Side-chain edits in a minibinder designed against mitomycin resistance protein

Target sequence: MPKSSTGTALWPAAKAATKAASAEDCQQLRQIPNVGPAMVKDFGLLGIRTPDDLVGADAFALYQRLCTLTMQRHDPCVLDTFMAAVDFMNGAAPRDWWRYTPQRKAQYPGI

Starting binder sequence: PDLPAGMSDDDVRSFVRRLMRQLYPDEARIEAILEIIRTNPEAMRRIIADVREENPSLTAEQVEALFRRYFRIEDAENQ

Structure prediction before any mutation:
């Protein structure tokens, strides 16, 4: 384990955030189930600053725009996680992002 | 408990990288950590714990199996 007395900055994961149980309880993007620090950064690129910005959003449009803005193809699981986040903010109960994979493959088989 | 059935090598790659993106903010950090856990059992155990904190429905065995399969896929690509 490459760890020095001050080397914790490289290894430790970002602090876990307490996840909201429902959209009504969700005040910060990190509180959305499945959303970690990389996705908060992605949301920033997309102009999504708060959980309310996801209400009524189109997950596939967000994915396509992210790919365009970054000039790269992102892993399809990114779309799965956008689906989960949008679904949650529209009132669905928390659900693991990989449970959206079958729906994504059915709706968007080419990606 | 089962993960999505029939994951291709691409699916496993995407899944593992998505798990890492829940923990770390950028790809450079993710690549560095993946190289550490490839050969360091204590680092692997720590990553498994961190992944499970974000994904409580996953078992330690499932997470380890995903990472080990990921590394096998990556090793094959190195040929």
């Amino acid at each position: 384990m490459p760890k020095s007395s001050t080397g914790t900055a490289l290894w430790p994961a970002a602090k876990a955030a307490t996840k909201a149980a429902s959209a009504e309880d969700c005040q910060q993007l990190r509180q959305i189930p499945n959303v970690g620090p990389a996705m908060v950064k992605d949301f920033g690129l997309l102009g999504i600053r708060t959980p309310d910005d996801l209400v009524g959003a189109d997950a596939f449009a967000l994915y396509q725009r992210l790919c365009t803005l970054t000039m790269q193809r992102h892993d399809p699981c990114v779309l799965d996680t956008f689906m989960a986040a949008v679904d949650f903010m529209n009132g669905a109960a928390p659900r693991d992002w990989w449970r959206y994979t079958p729906q994504r493959k059915a709706q968007y088989p080419g990606i | 408990p089962d993960l999505p059935a029939g994951m291709s090598d691409d699916d496993v790659r995407s899944f593992v990288r998505r798990l890492m993106r829940q923990l770390y903010p950028d790809e450079a950090r993710i690549e560095a950590i993946l190289e550490i856990i490839r050969t360091n059992p204590e680092a692997m155990r720590r990553i498994i714990a961190d992944v499970r904190e974000e994904n409580p429905s996953l078992t330690a065995e499932q997470v380890e199996a995903l990472f080990r399969r990921y590394f096998r896929i990556e090793d094959a690509e190195n040929q």

The 79-residue starting binder met mitomycin resistance protein around the target's loop residue W11 and helical W97 and W98, with target D75, D96 and K105 offering charged partners. All structures and binding outcomes below were computed, not measured. Each variant was built on and compared with the incumbent, the best design so far. Residues belong to the binder unless marked as the target's.

Under E54→K and L58→M, predicted affinity fell sharply. E54, in helix 3, had lain near target K19 and R30, while loop residue L58 had rested against target W98. The variant could not be placed reliably on the target, leaving the cause unresolved.

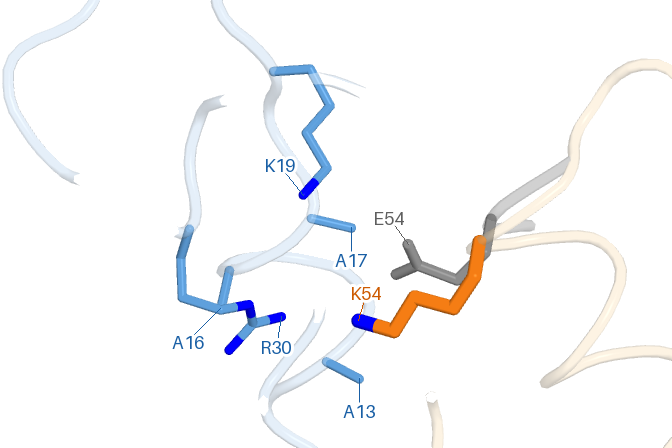
E54→K with target A13, A16, K19 and R30; in close-ups the old side chain is gray, the new one orange and the target blue. Only one of the repeated predictions is pictured each time, with dashes for its possible hydrogen bonds; the text follows the consensus of the predictions, so the two can differ.

Here L19→G and E53→A kept modelled binding about steady. L19 in helix 1 had only grazed target W97, and E53 in helix 3 target A16. Neither replacement held a contact, but there had apparently been little to lose.

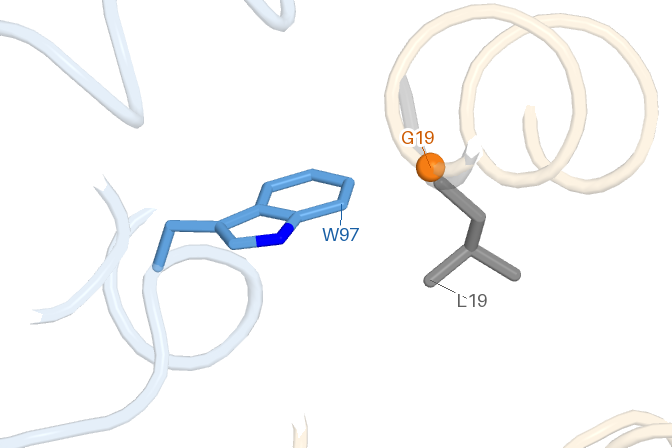
L19→G with target W97.

Following R18→F and I47→M, the complex showed improved predicted binding, and this variant became the incumbent. In helix 1, F18 gave up arginine's hydrogen bond to target T81 but still packed against target C77, T81 and W97, and added target M39. This largely nonpolar pocket plausibly suits an uncharged ring. M47 in helix 3 stayed against target W11, and its contribution could not be separated.

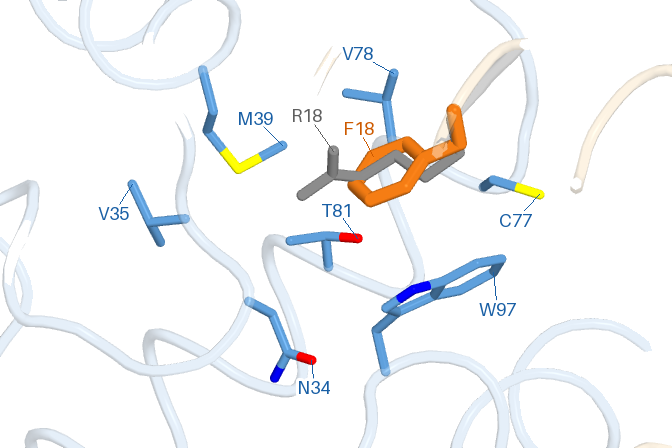
R18→F with target M39, C77, T81 and W97.

The predicted effect of D2→E and F18→W on affinity was detrimental. Loop residue 2 lost a salt bridge to target R99 and a backbone hydrogen bond to target W98. W18 hydrogen-bonded to target T81 and reached target N34 but left target M39, perhaps because the larger ring sat differently in the pocket.

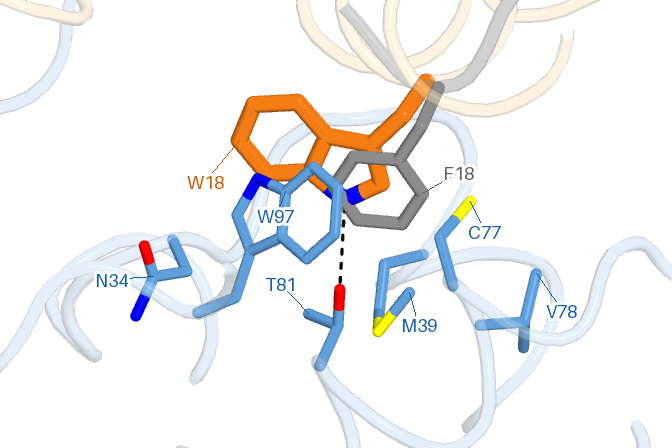
F18→W with target N34, M39, C77, T81 and W97.

Following S14→P and E42→Q, computed binding was reduced. P14 lay against target D75 and C77 as serine had, and residue 42 in helix 3 lost only glancing contacts. These changes explain little, though proline lacks a backbone NH and may have strained helix 1.

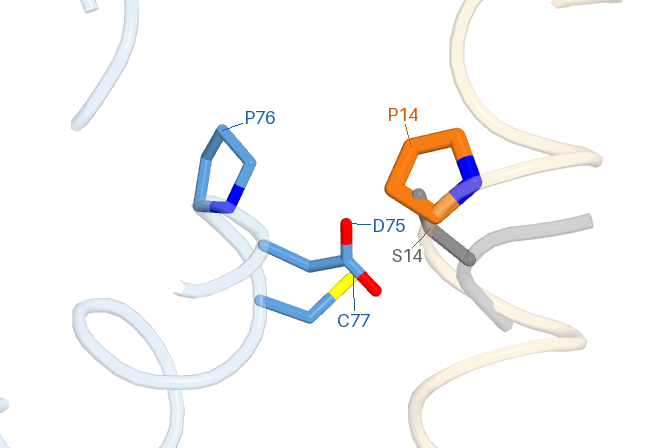
S14→P with target D75, P76 and C77.

Under P4→I and L58→V, modelled affinity moved downward. Both original loop residues had leaned on target W98. V58 still did, but I4 lost hold, suggesting that proline's rigid ring had helped keep the N-terminal loop against the indole.

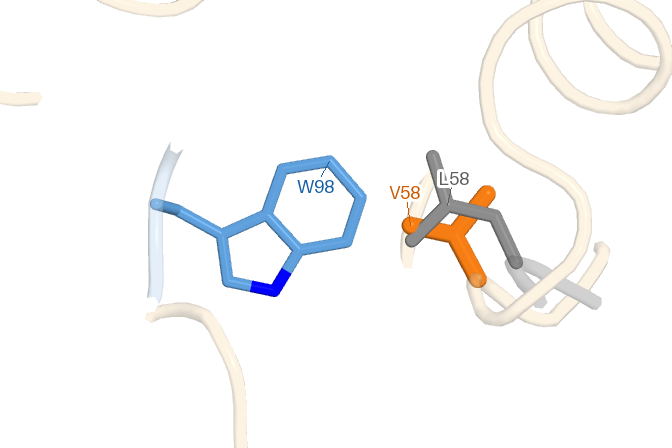
L58→V with target W98.

Here Y24→I and E42→Q left predicted binding roughly level. Loop residue Y24 had hydrogen-bonded to target W11 and packed against target W11 and A14, whereas I24 merely brushed target A38. New hydrogen bonds, from Q42 to target S5 and D50 to target W11, may have compensated.

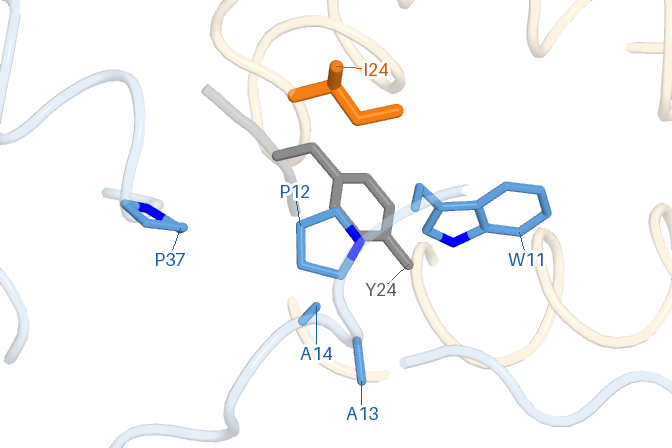
Y24→I with target W11, P12, A13 and A14.

Following Y24→F and E54→R, the complex showed essentially unchanged computed binding. Lacking the hydroxyl, F24 lost the hydrogen bond to target W11 but kept its ring there, and D50 again supplied a bond. Residue 54 traded salt bridges with target K19 and R30 for a hydrogen bond to the backbone of target A14. Gains and losses may have cancelled.

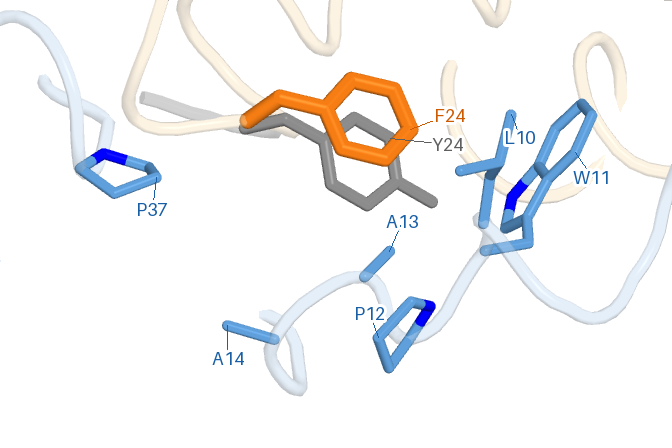
Y24→F with target W11, P12, A13 and A14.

For D11→E and L58→N, the expected effect on affinity was unfavorable. E11 in helix 1 preserved the salt bridge to target K105, but N58 lost contact with target W98. A small polar amide is a poor substitute for leucine against an aromatic face, making this the likelier cause.

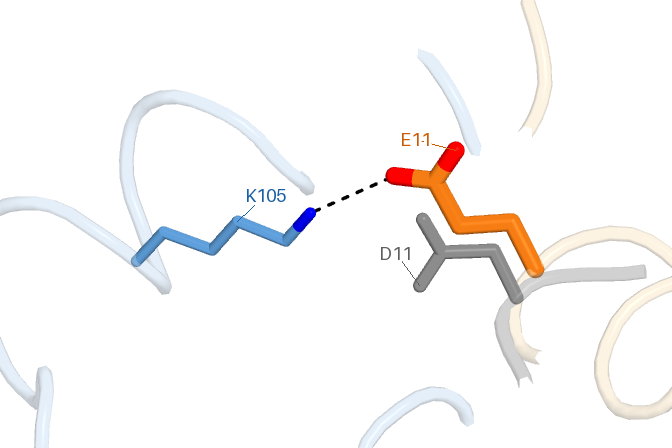
D11→E with target K105.

Following R21→M and R46→T, predicted binding was about unaltered. M21 in helix 1 still packed against target A38, without the earlier backbone hydrogen bond. The shorter T46 in helix 3 lost both packing and a hydrogen bond with target W11. Neither arginine appeared essential.

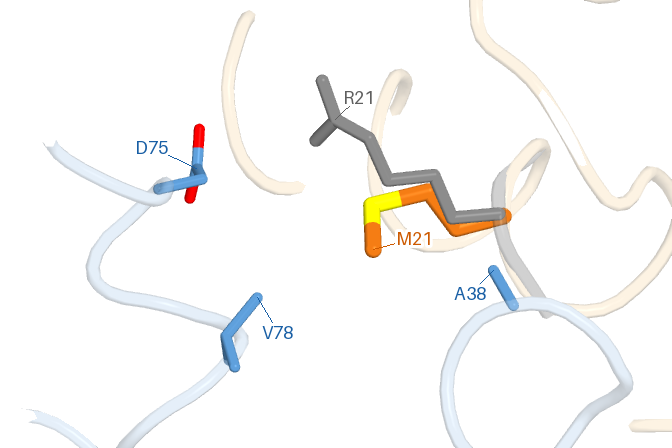
R21→M with target A38, D75 and V78.

Under R17→N and R29→M, computed affinity rose, and this variant replaced the incumbent. Neither arginine had held a stable contact. N17 in helix 1 hydrogen-bonded to target D75, its short amide apparently well placed for the acid. M29 in helix 2 made no lasting contact in this model. Removing two positive charges might also have helped near this partly basic site.

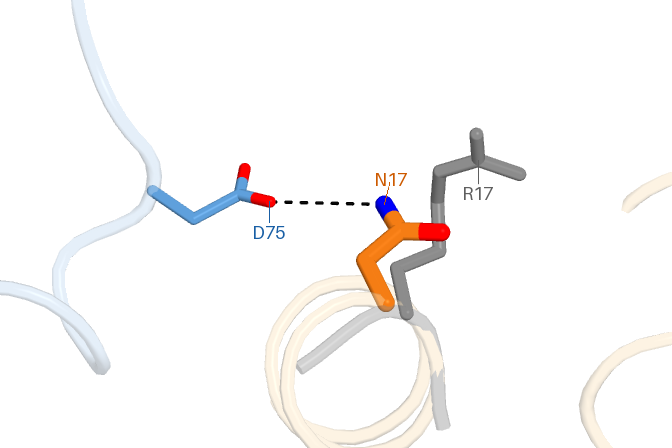
R17→N with target D75.

Here E42→Q and E54→R raised predicted binding, and both were carried forward. Q42 only skimmed target S5. R54 exchanged the salt bridges to target K19 and R30 for a hydrogen bond to the backbone of target K15, while Y24 gained one to the backbone of target A14. Each edit had earlier appeared without benefit alongside a replacement of Y24, so the gain may require the pair or the tyrosine.

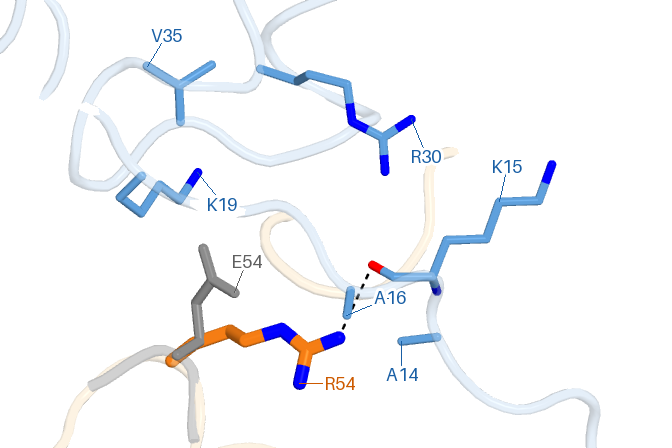
E54→R with target A14, K15, A16, K19 and R30.

Following E53→A and S57→G, the complex showed severely impaired modelled binding. Residue 53 had no stable contact in either form, but glycine removed the hydrogen bond from loop residue S57 to target D96. S14, Q22 and Y24 also lost hydrogen bonds to the target backbone. The earlier tolerance of E53→A pointed toward S57→G as the cause.

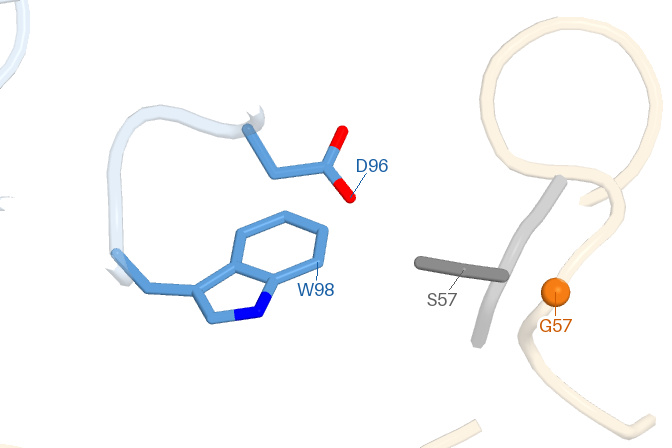
S57→G with target D96 and W98.

The predicted effect of S14→K and L58→W on affinity was strongly detrimental. S14 had fitted against target D75 and C77, hydrogen-bonding to the latter's backbone, and L58 against target W98. Both replacements were much bulkier, so crowding is conceivable, but no reliable binding arrangement emerged to confirm it.

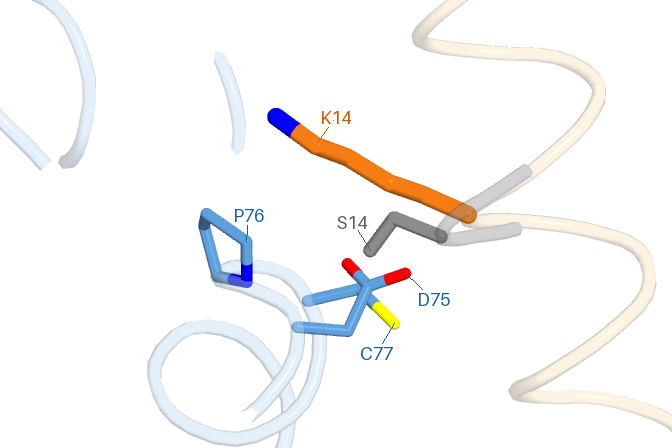
S14→K with target D75, P76 and C77.

Following R13→E and S57→G, computed binding was greatly reduced. E13 in helix 1 came close to target D75, a like charge. The bond to target D96 vanished again, and L3 and P4 slipped off target W98. A second large loss involving G57 suggested that serine's hydroxyl anchors this region, or that glycine makes the loop too flexible.

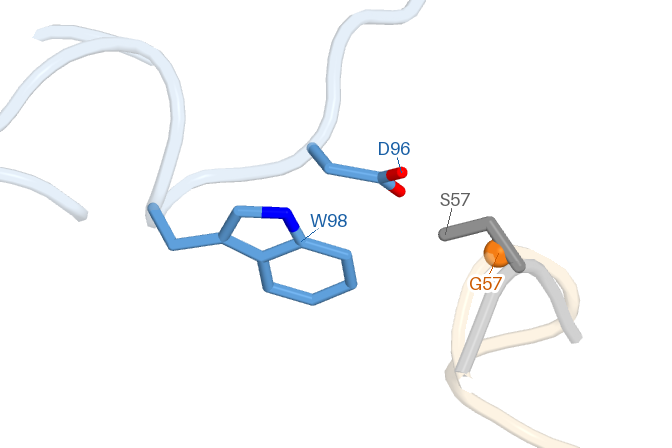
S57→G with target D96 and W98.

Under P4→V and Y24→G, predicted affinity dropped steeply. V4 lost proline's packing against target W98 and T101. G24 gave up tyrosine's packing and its hydrogen bonds to target W11, P12 and A14. Since isoleucine and phenylalanine had been tolerated at 24, some bulk may be needed there, although the loss of P4 could also be responsible.

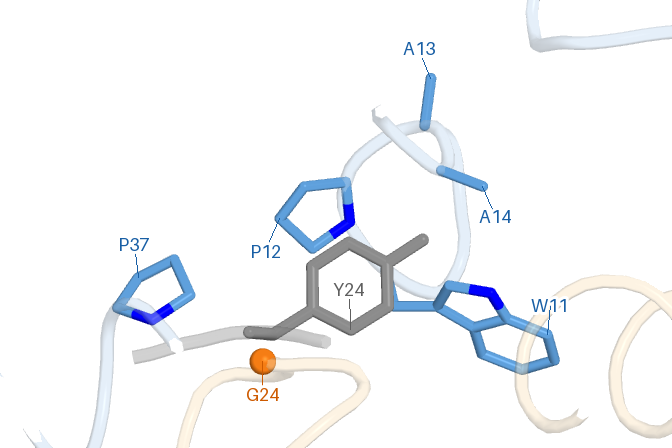
Y24→G with target W11, P12, A13 and A14.

The best design overall carried R17→N, R18→F, R29→M, E42→Q, I47→M and E54→R. It was predicted to bind far better than the starting design, with a confidently modelled interface.

Final binder sequence: PDLPAGMSDDDVRSFVNFLMRQLYPDEAMIEAILEIIRTNPQAMRRMIADVRERNPSLTAEQVEALFRRYFRIEDAENQ

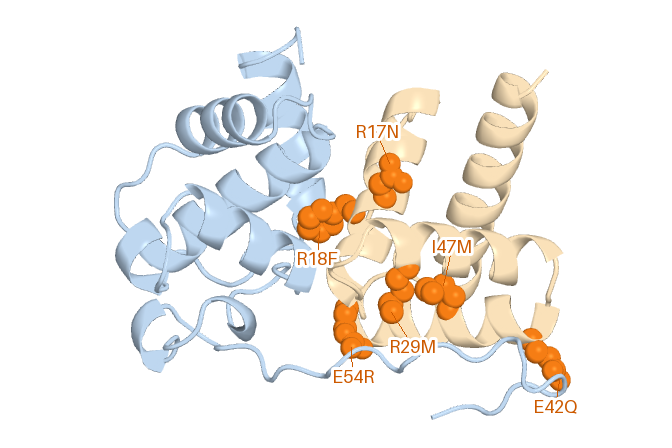
The final complex, with the target pale blue, the binder pale orange and side chains that differ from the start as orange spheres.

Because edits came in pairs, preferences at individual positions remain inferences. The predictions favor nonpolar packing around the target's tryptophans: P4, F15 and L58 against target W98; I33, I36 and M47, with a sizeable residue at 24, against target W11; and phenylalanine at 18 among target M39, C77, T81 and W97. Around these they favor serine at 57 for target D96, serine at 14 for target C77, asparagine at 17 for target D75 and an acid at 11 for target K105. R54 was favored together with Q42 and Y24, whereas positions 19, 21 and 46 seemed tolerant. The predictions argue against glycine at 57 or 24, proline or lysine at 14, tryptophan at 18, and replacing P4 or L58, which accompanied weaker modelled binding every time.